Target: VRR-NUC domain-containing protein, from an archaeon (the sequence may be one domain of it).

Target sequence: MIRIGTCPKKLNEGGYKKYMENKGYKCIKLSRANRESIIHSFKYLRDYYNHWAEINDFLDFKLEKCFKVGSPDFLIIDRIGNYWLCEFKSKNDFLSVNQLSWLKRNEELPIEITIAVD

Starting binder, 70 residues: SRRRRRRIRKLVKRMIDKGIDIIATADSSRERVKILAKHLLKQIKKVSKRHGKSFVKDVKRRAKKVLRRR

This is the structural model for those sequences.
Amino acid sequence: MIRIGTCPKKLNEGGYKKYMENKGYKCIKLSRANRESIIHSFKYLRDYYNHWAEINDFLDFKLEKCFKVGSPDFLIIDRIGNYWLCEFKSKNDFLSVNQLSWLKRNEELPIEITIAVD
Amino acid sequence: SRRRRRRIRKLVKRMIDKGIDIIATADSSRERVKILAKHLLKQIKKVSKRHGKSFVKDVKRRAKKVLRRR
């Protein structure tokens, strides 16, 4: 399911990460260039949550989708292991064709498009 | 060039189609979806300065239609 969110207008991508971390979320920047490092760090994340938590299904079966062209900026995880993928857009940044294609192709995943307009 | 203009027009059309489809199906309130629609329209206006106003009119028409159906 794709949902629409907003956040304070002044935030850039790094500012949004801090904003979400201050709210108590884990906010992990996804990067295709750092795939192996990210996968390695996730081994430790599994042990943090109850093994039935939604994040564990994602890590086991769906994580590789996040290393494809147009994938979202962040993996966001709440205190109990619910998760979503976040595409962050500042007021002047736009969704590319690649980003829109990725979102539609993977719309069964929990996705938020977050626009900095508040 | 003519080849480059056709390629850009095709990309813009694909961007509009996918954006409108997300507006139609997003699991959010009408008010939240309007924010995305305004954002998409702003994007299309910026690109359309080089490719004509028809894309802007098309996006407005299609977005209004989809928002009414929600």
């Amino acid at each position: 399911m794709i949902r629409i969110g907003t956040c304070p207008k002044k935030l850039n991508e790094g500012g949004y990460k801090k904003y979400m971390e201050n709210k108590g979320y884990k906010c992990i920047k996804l990067s295709r260039a750092n795939r192996e490092s990210i996968i390695h760090s996730f081994k430790y994340l599994r042990d943090y949550y109850n093994h039935w938590a939604e994040i564990n299904d994602f890590l086991d079966f769906k994580l590789e989708k996040c290393f494809k062209v147009g994938s979202p900026d962040f993996l966001i995880i709440d205190r109990i292991g619910n998760y979503w993928l976040c595409e962050f857009k500042s007021k002047n940044d736009f969704l590319s064709v690649n980003q829109l294609s990725w979102l539609k192709r993977n719309e069964e995943l929990p996705i938020e498009i977050t626009i900095a307009v508040d | 060039s003519r080849r480059r203009r056709r390629r850009i027009r095709k990309l813009v059309k694909r961007m509009i189609d996918k954006g409108i489809d997300i507006i139609a199906t997003a699991d959010s309130s009408r008010e939240r979806v309007k924010i995305l629609a305004k954002h998409l329209l702003k994007q299309i206006k910026k690109v359309s300065k080089r490719h004509g106003k028809s894309f802007v009119k098309d996006v407005k028409r299609r977005a209004k239609k989809v928002l009414r159906r929600r």

The structures here are computed models, and the verdicts on binding come from scoring those models, not from any measurement.

### Candidate 1: Asp27→Val

The first baseline was the starting binder itself. Asp27 sits in the loop between the binder's first two helices. There it packed against the target's Met1, and its backbone hydrogen-bonded with the backbone of the target's Ile2. The edit put a greasy, branched side chain in place of a short, negatively charged one.

The edit is predicted to be very harmful, so the baseline stayed as it was. The model no longer settled on a placement for the binder, which leaves no new contacts to read. A likely reason is the loss of the charged, polar group, since valine can offer only greasy contact at this spot.

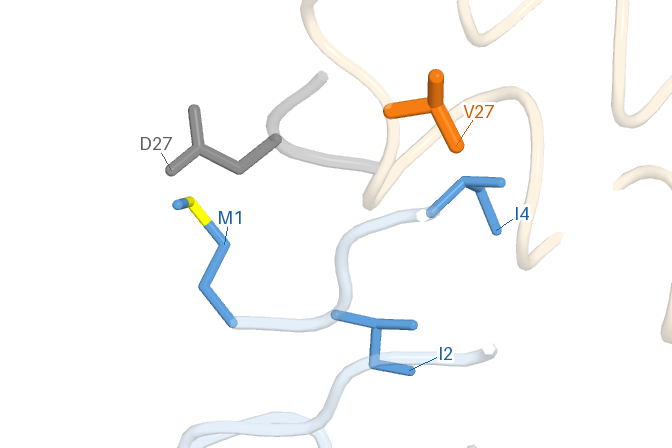
Asp27→Val in close-up, with the old side chain in gray, the new one in orange, and the target's Met1, Ile2 and Ile4 in blue. These views use one predicted model apiece and draw its polar contacts as dashes; the text follows the consensus of the predictions, so the two can differ.

### Candidate 2: Asp27→Glu/Leu36→Thr

Two edits came together here. Asp27→Glu kept the negative charge in the loop but made the side chain longer. Leu36→Thr, in the binder's second helix, replaced a greasy side chain that packed on the target's Ile4 and Ile115 with a smaller, more polar one.

Predicted binding was far weaker, and the baseline was kept. Again the binder had no dependable position in the model. Threonine is probably a poor substitute for leucine against two isoleucines, but glutamate's extra length may have hurt too. The pair can't say how much each edit contributed.

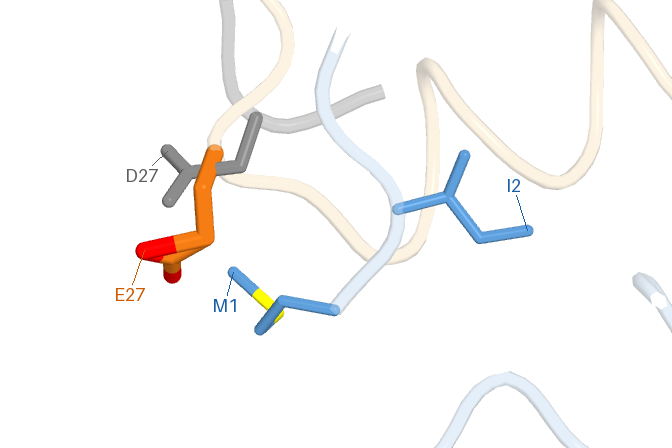
Asp27→Glu, laid onto the earlier design's pose, with the target's Met1 and Ile2.

### Candidate 3: Leu11→Lys/Gln43→Leu

Leu11, in the first helix, packed on the target's Val97. Gln43, in the second helix, lay against the target's Phe94, and its side chain hydrogen-bonded to the backbone of the target's Leu95. One edit swapped a greasy residue for a charged one, and the other did roughly the reverse.

This candidate came out behind in the prediction, and the baseline did not change. Lys11 still rested on Val97, and Leu43 still packed on Phe94, but the bond to Leu95 was gone. Nearby, the binder's Ile35 moved off the target's Thr6 and onto Ile115 and Val117. Leucine can't hydrogen-bond through its side chain, which may explain part of the loss, though Leu11→Lys could share the blame.

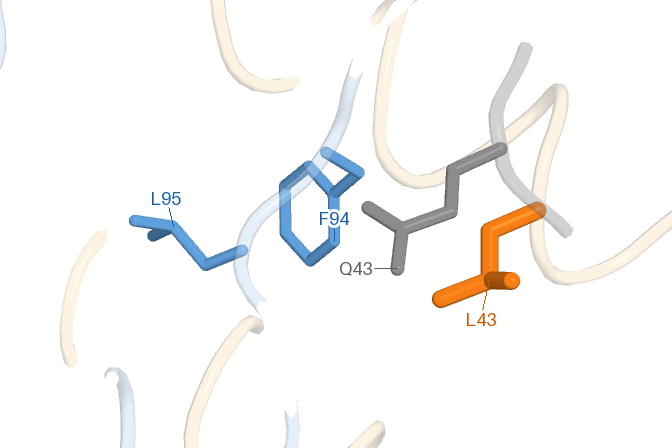
Gln43→Leu beside the target's Phe94 and Leu95.

### Candidate 4: Met15→Leu/Lys18→Ser

Both positions are in the first helix, facing a helix of the target. Met15 packed on the target's Val97 and Leu100, while Lys18 lay along Leu100 and Ser101. The edits left a slightly different greasy residue at 15 and a much shorter polar one at 18.

Predicted affinity was lower, so neither edit was carried forward. Leu15 made only glancing contact with the target's helix, and Ser18 reached Leu100 alone. The binder's Asp21 and Ile22 also lost their packing on the target's Lys104. Serine's small size probably gave up some contact surface, but the two edits weren't separated.

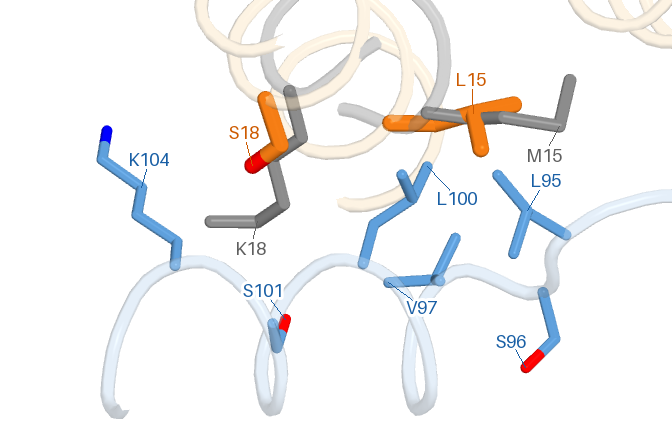
Met15→Leu and Lys18→Ser facing the target's Leu95, Ser96, Val97, Leu100, Ser101 and Lys104.

### Candidate 5: Ala26→Pro

Ala26 is in the loop, just before Asp27, and packed on the target's Ile4. The edit introduced proline, whose ring restricts the backbone.

The edit is predicted to be severely harmful, and the baseline stood. No reliable arrangement of the two chains came out of the model. Proline's rigidity may not suit the shape this loop needs.

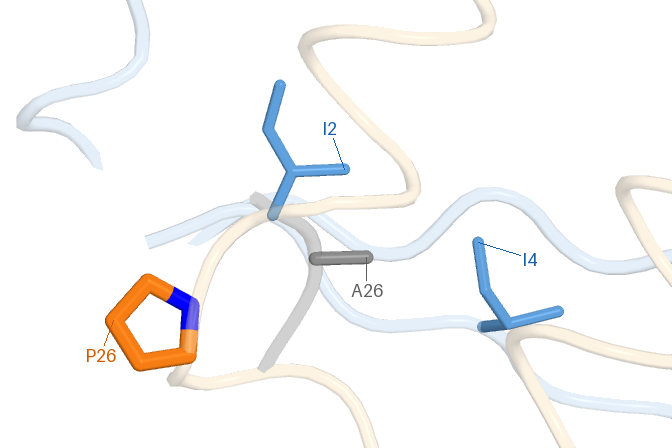
Ala26→Pro, laid onto the earlier design's pose, near the target's Ile2 and Ile4.

### Candidate 6: Ile23→Leu

Ile23 is in the first helix and had no steady contact with the target. The edit exchanged it for leucine, which has the same atoms in a different branching pattern.

The prediction put this candidate ahead, and Ile23→Leu became part of the new baseline. Leu23 didn't touch the target either. The one recorded gain was elsewhere, where the binder's Leu36 now also packed on the target's Ile113. A small shift in the binder's own packing could be behind this, but the contacts don't show it directly.

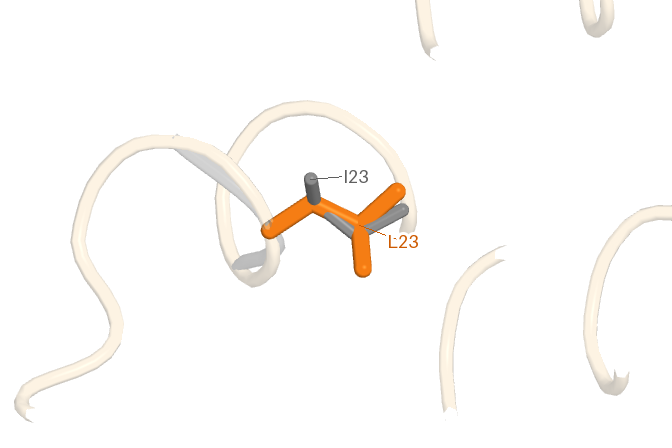
Ile23→Leu in the first helix, with no target residue close enough to be drawn.

### Candidate 7: Lys18→Trp

With Leu23 in place, this edit returned to Lys18, which packed on the target's Leu100 and Ser101. It replaced a long, positively charged side chain with a large aromatic one.

The edit is predicted to be harmless: the modelled interaction was about as strong as before, and the baseline was kept. Trp18 held both contacts and added the target's Lys104, while the binder's Ile22 lost its own packing on that lysine. One contact may simply have been traded for the other.

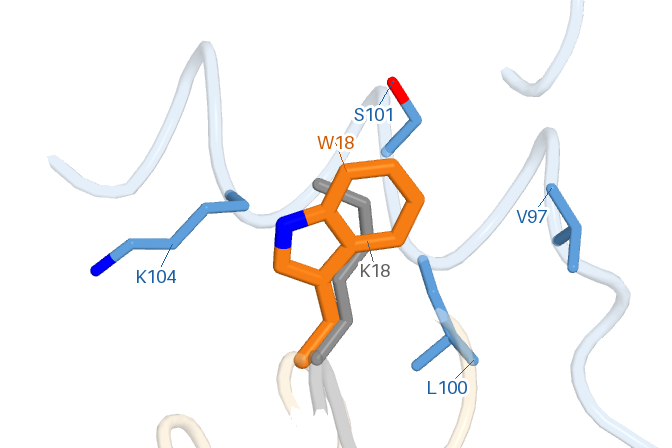
Lys18→Trp against the target's Val97, Leu100, Ser101 and Lys104.

### Candidate 8: Leu36→His

In the baseline, Leu36 packed on three isoleucines in the target's strands: Ile4, Ile113 and Ile115. The edit put a polar aromatic ring among them.

Predicted binding was much weaker, and Leu36 stayed. The binder's placement was no longer trustworthy, so His36 has no contacts to report. Because this edit was made alone, the drop belongs to it. Histidine's polarity is likely a poor match for such a greasy patch.

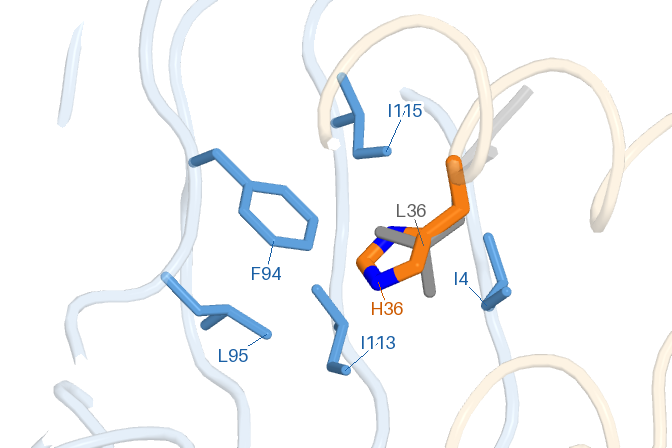
Leu36→His near the target's Ile4, Phe94, Leu95, Ile113 and Ile115.

### Candidate 9: Arg32→Ala/Lys42→Arg

Both residues are in the second helix. Arg32 packed on the target's Ile4, and its side chain hydrogen-bonded to that residue's backbone. Lys42 packed on the target's Phe94 and hydrogen-bonded to Asn92 and to the backbone of Lys91. The edits cut the first side chain down to a stub and gave the second a bulkier positive group.

The modelled interaction got far weaker, and the baseline held. Ala32 still packed on Ile4 but had no hydrogen bond, and Arg42 only grazed Lys91. Alanine's loss of both length and charge is one plausible cause, though the edit at 42 can't be ruled out.

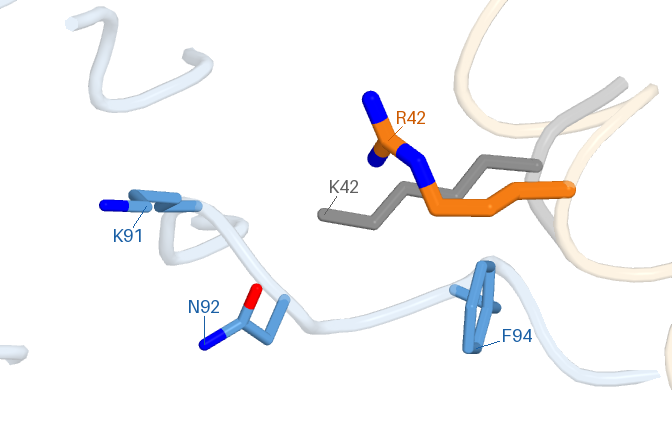
Lys42→Arg near the target's Lys91, Asn92 and Phe94.

### Candidate 10: Gln43→Leu

This edit had appeared earlier alongside Leu11→Lys. Here it was made alone, on the baseline with Leu23. Gln43 still packed on the target's Phe94 and bonded to the backbone of Leu95.

By itself, the edit is predicted to be very harmful, and Gln43 was kept. Leu43 stayed on Phe94 without the bond to Leu95. The binder's Lys42 also lost its bond to the target's Asn92, and Ile35 again moved from Thr6 to Ile115 and Val117. Greasy contact alone seems not to replace what the polar side chain provided.

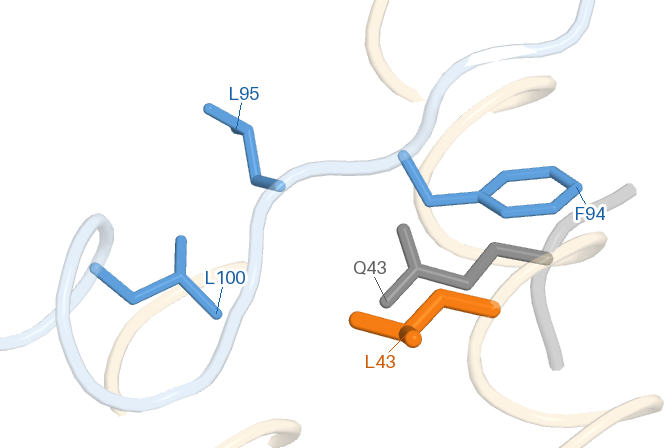
Gln43→Leu with the target's Phe94, Leu95 and Leu100.

### Candidate 11: Lys42→Tyr/Lys46→Arg

Lys42 had its bonds to the target's Asn92 and the backbone of Lys91, plus packing on Phe94. Lys46, one turn further along the helix, also packed on Phe94. The edits placed an aromatic ring at 42 and kept the positive charge at 46.

Predicted affinity fell, and neither edit was adopted. Tyr42 had only loose contact with Lys91 and Asn92. Arg46 kept Phe94 and gained a hydrogen bond to the backbone of Asn92, and the binder's Val47 reached Phe94 as His39 left it. The contacts show both gains and losses, so they don't settle the cause.

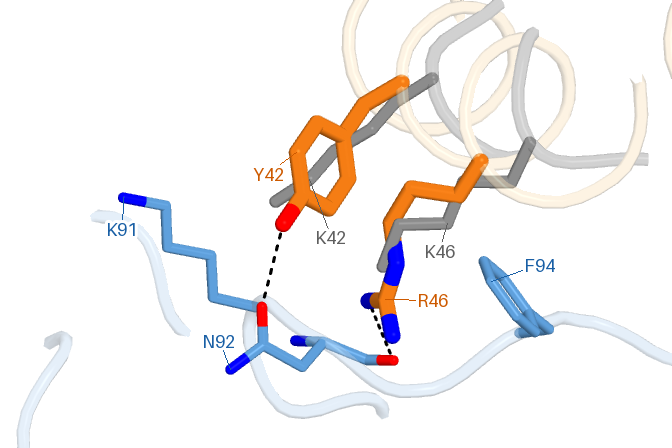
Lys42→Tyr and Lys46→Arg around the target's Lys91, Asn92 and Phe94.

### Candidate 12: Arg32→Trp

Arg32 was edited alone this time, from a long, charged side chain to a broad aromatic one. The old residue packed on the target's Ile4 and bonded to its backbone.

The candidate came out far behind in the prediction, and Arg32 remained. The model gave no firm position for the binder. Tryptophan's bulk and lack of charge probably both count against it here.

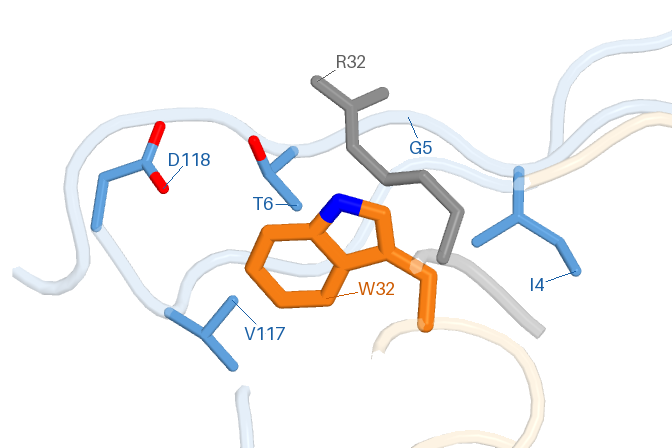
Arg32→Trp near the target's Ile4, Gly5, Thr6, Val117 and Asp118.

### Candidate 13: Arg32→Lys/Lys42→Val

Arg32 still had its packing and hydrogen bond at the target's Ile4, and Lys42 its contacts with Lys91, Asn92 and Phe94. The edits kept a long, positive side chain at 32 but put a short, greasy one at 42.

Predicted binding was essentially unchanged, and the baseline was retained. Lys32 packed on Ile4 without the hydrogen bond, and Val42 made only slight contact with Phe94. Keeping length and charge at 32 may have helped this pair hold up, although one edit could have masked the other.

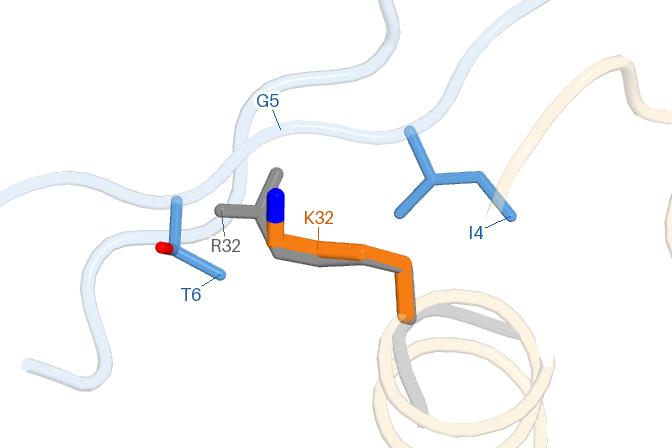
Arg32→Lys with the target's Ile4, Gly5 and Thr6.

### Candidate 14: Ala26→Pro

This was the same loop edit as before, now tried on the baseline with Leu23. Ala26 again packed on the target's Ile4.

It is once more predicted to be severely harmful, and Ala26 stayed. The model again failed to place the binder with any certainty. The stiff proline ring remains the simplest suspect.

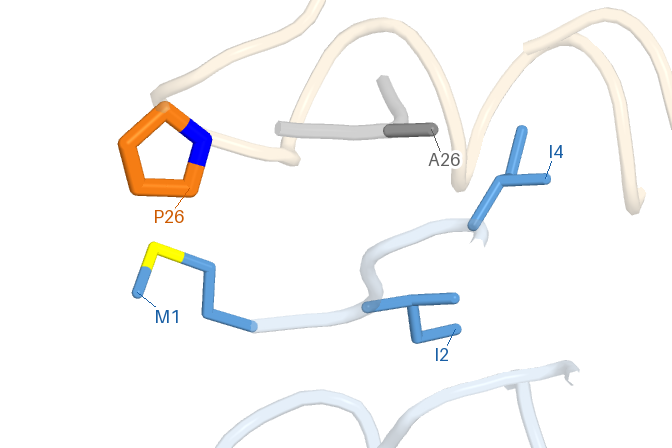
Ala26→Pro, laid onto the earlier design's pose, with the target's Met1, Ile2 and Ile4.

### Candidate 15: Ser28→Asp/His39→Gln

Ser28, in the loop, packed on the target's Ile4 and bonded to its backbone. His39, in the second helix, packed on Phe94 and Ile115 and bonded to the backbone of Asp93. The edits added a negative charge at 28 and swapped a ring for a flexible amide at 39.

Predicted binding was stronger, and both edits joined the baseline. Asp28 kept the bond to Ile4's backbone. Gln39 kept its packing but now bonded to the backbone of Lys91 instead. In the first helix, the binder's Arg14 and Lys18 packed on the target's Val97, and Lys18 bonded to Ser101, while Met15 lost its contacts. Both new side chains are polar enough to keep bonding to the target's backbone, which may be why they suit these spots, but the gain can't be divided between them.

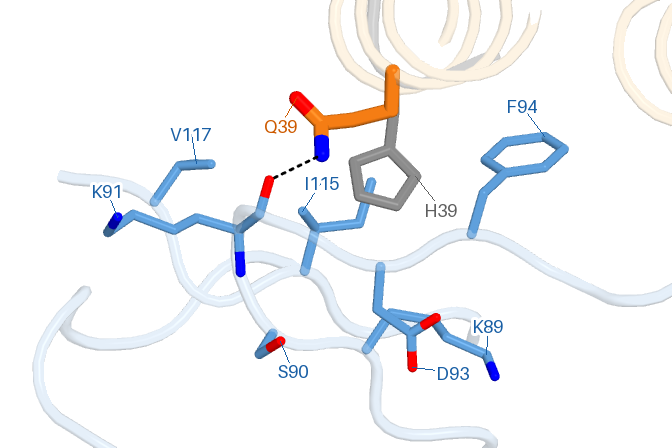
His39→Gln among the target's Lys89, Ser90, Lys91, Asp93, Phe94, Ile115 and Val117.

### Candidate 16: Ile16→Leu

Ile16, in the first helix, had no steady contact with the target. The edit made the same isoleucine-to-leucine swap seen earlier at position 23.

Here it is predicted to be harmful, and it was not carried forward. Leu16 didn't reach the target either, so the contacts don't explain the drop. The changed side-chain shape may have disturbed the binder's own packing.

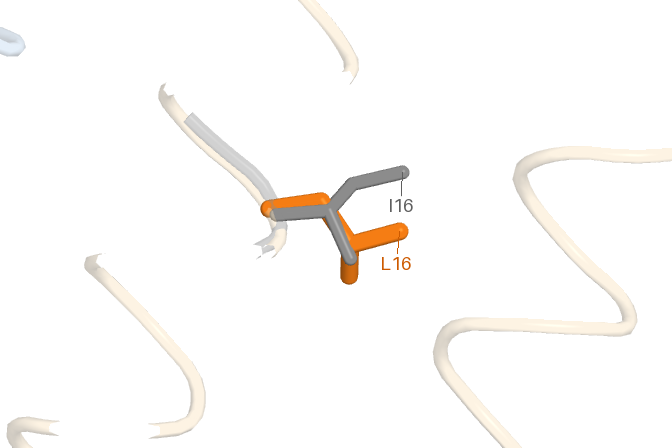
Ile16→Leu in the first helix, with no target residue close enough to be drawn.

### The final design

The best design overall was candidate 15, which carries Ile23→Leu, Ser28→Asp and His39→Gln. Its predicted binding is far stronger than that of the starting binder, and the model places it with confidence.

Final sequence: SRRRRRRIRKLVKRMIDKGIDILATADDSRERVKILAKQLLKQIKKVSKRHGKSFVKDVKRRAKKVLRRR

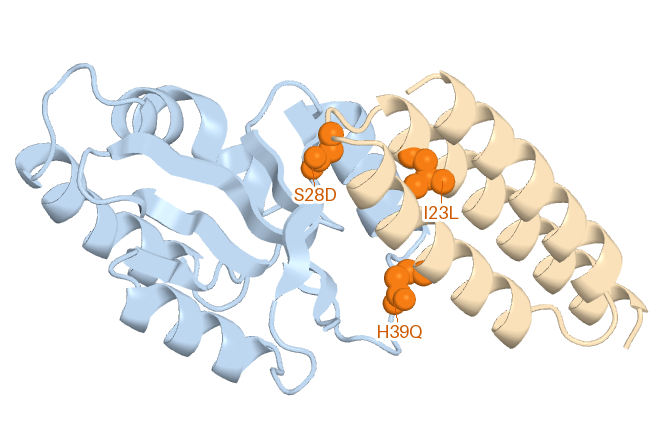
The whole final complex, with the target in pale blue, the binder in pale orange, and the side chains that differ from the start as orange spheres.

### What this target wants from a binder

The predictions favor a greasy residue at binder position 36, where leucine meets the target's Ile4, Ile113 and Ile115. Histidine alone was very harmful there, and threonine failed as part of a pair.

In the loop, they favor keeping Ala26 and Asp27. Avoid proline at 26. At 27, valine failed alone and glutamate failed in a pair, so aspartate is the safer choice.

At 32, a long, positive side chain looks best. Tryptophan failed alone and alanine failed in a pair, while lysine was tolerated in one. At 43, keep glutamine rather than leucine. Its bond to Leu95 may not be the whole story, since the final design keeps the packing on Phe94 without it.

Asp28 and Gln39 are favored as a pair. Position 18 accepts lysine or tryptophan, while serine there came with a weaker pair. Position 42 remains unclear, because every edit there had a partner. Asp21, which forms a salt bridge with the target's Lys104, was never tested, so there is no evidence for changing it.

Finally, residues away from the target matter too. Leucine was favored at 23 but not at 16, so that swap has to be judged position by position.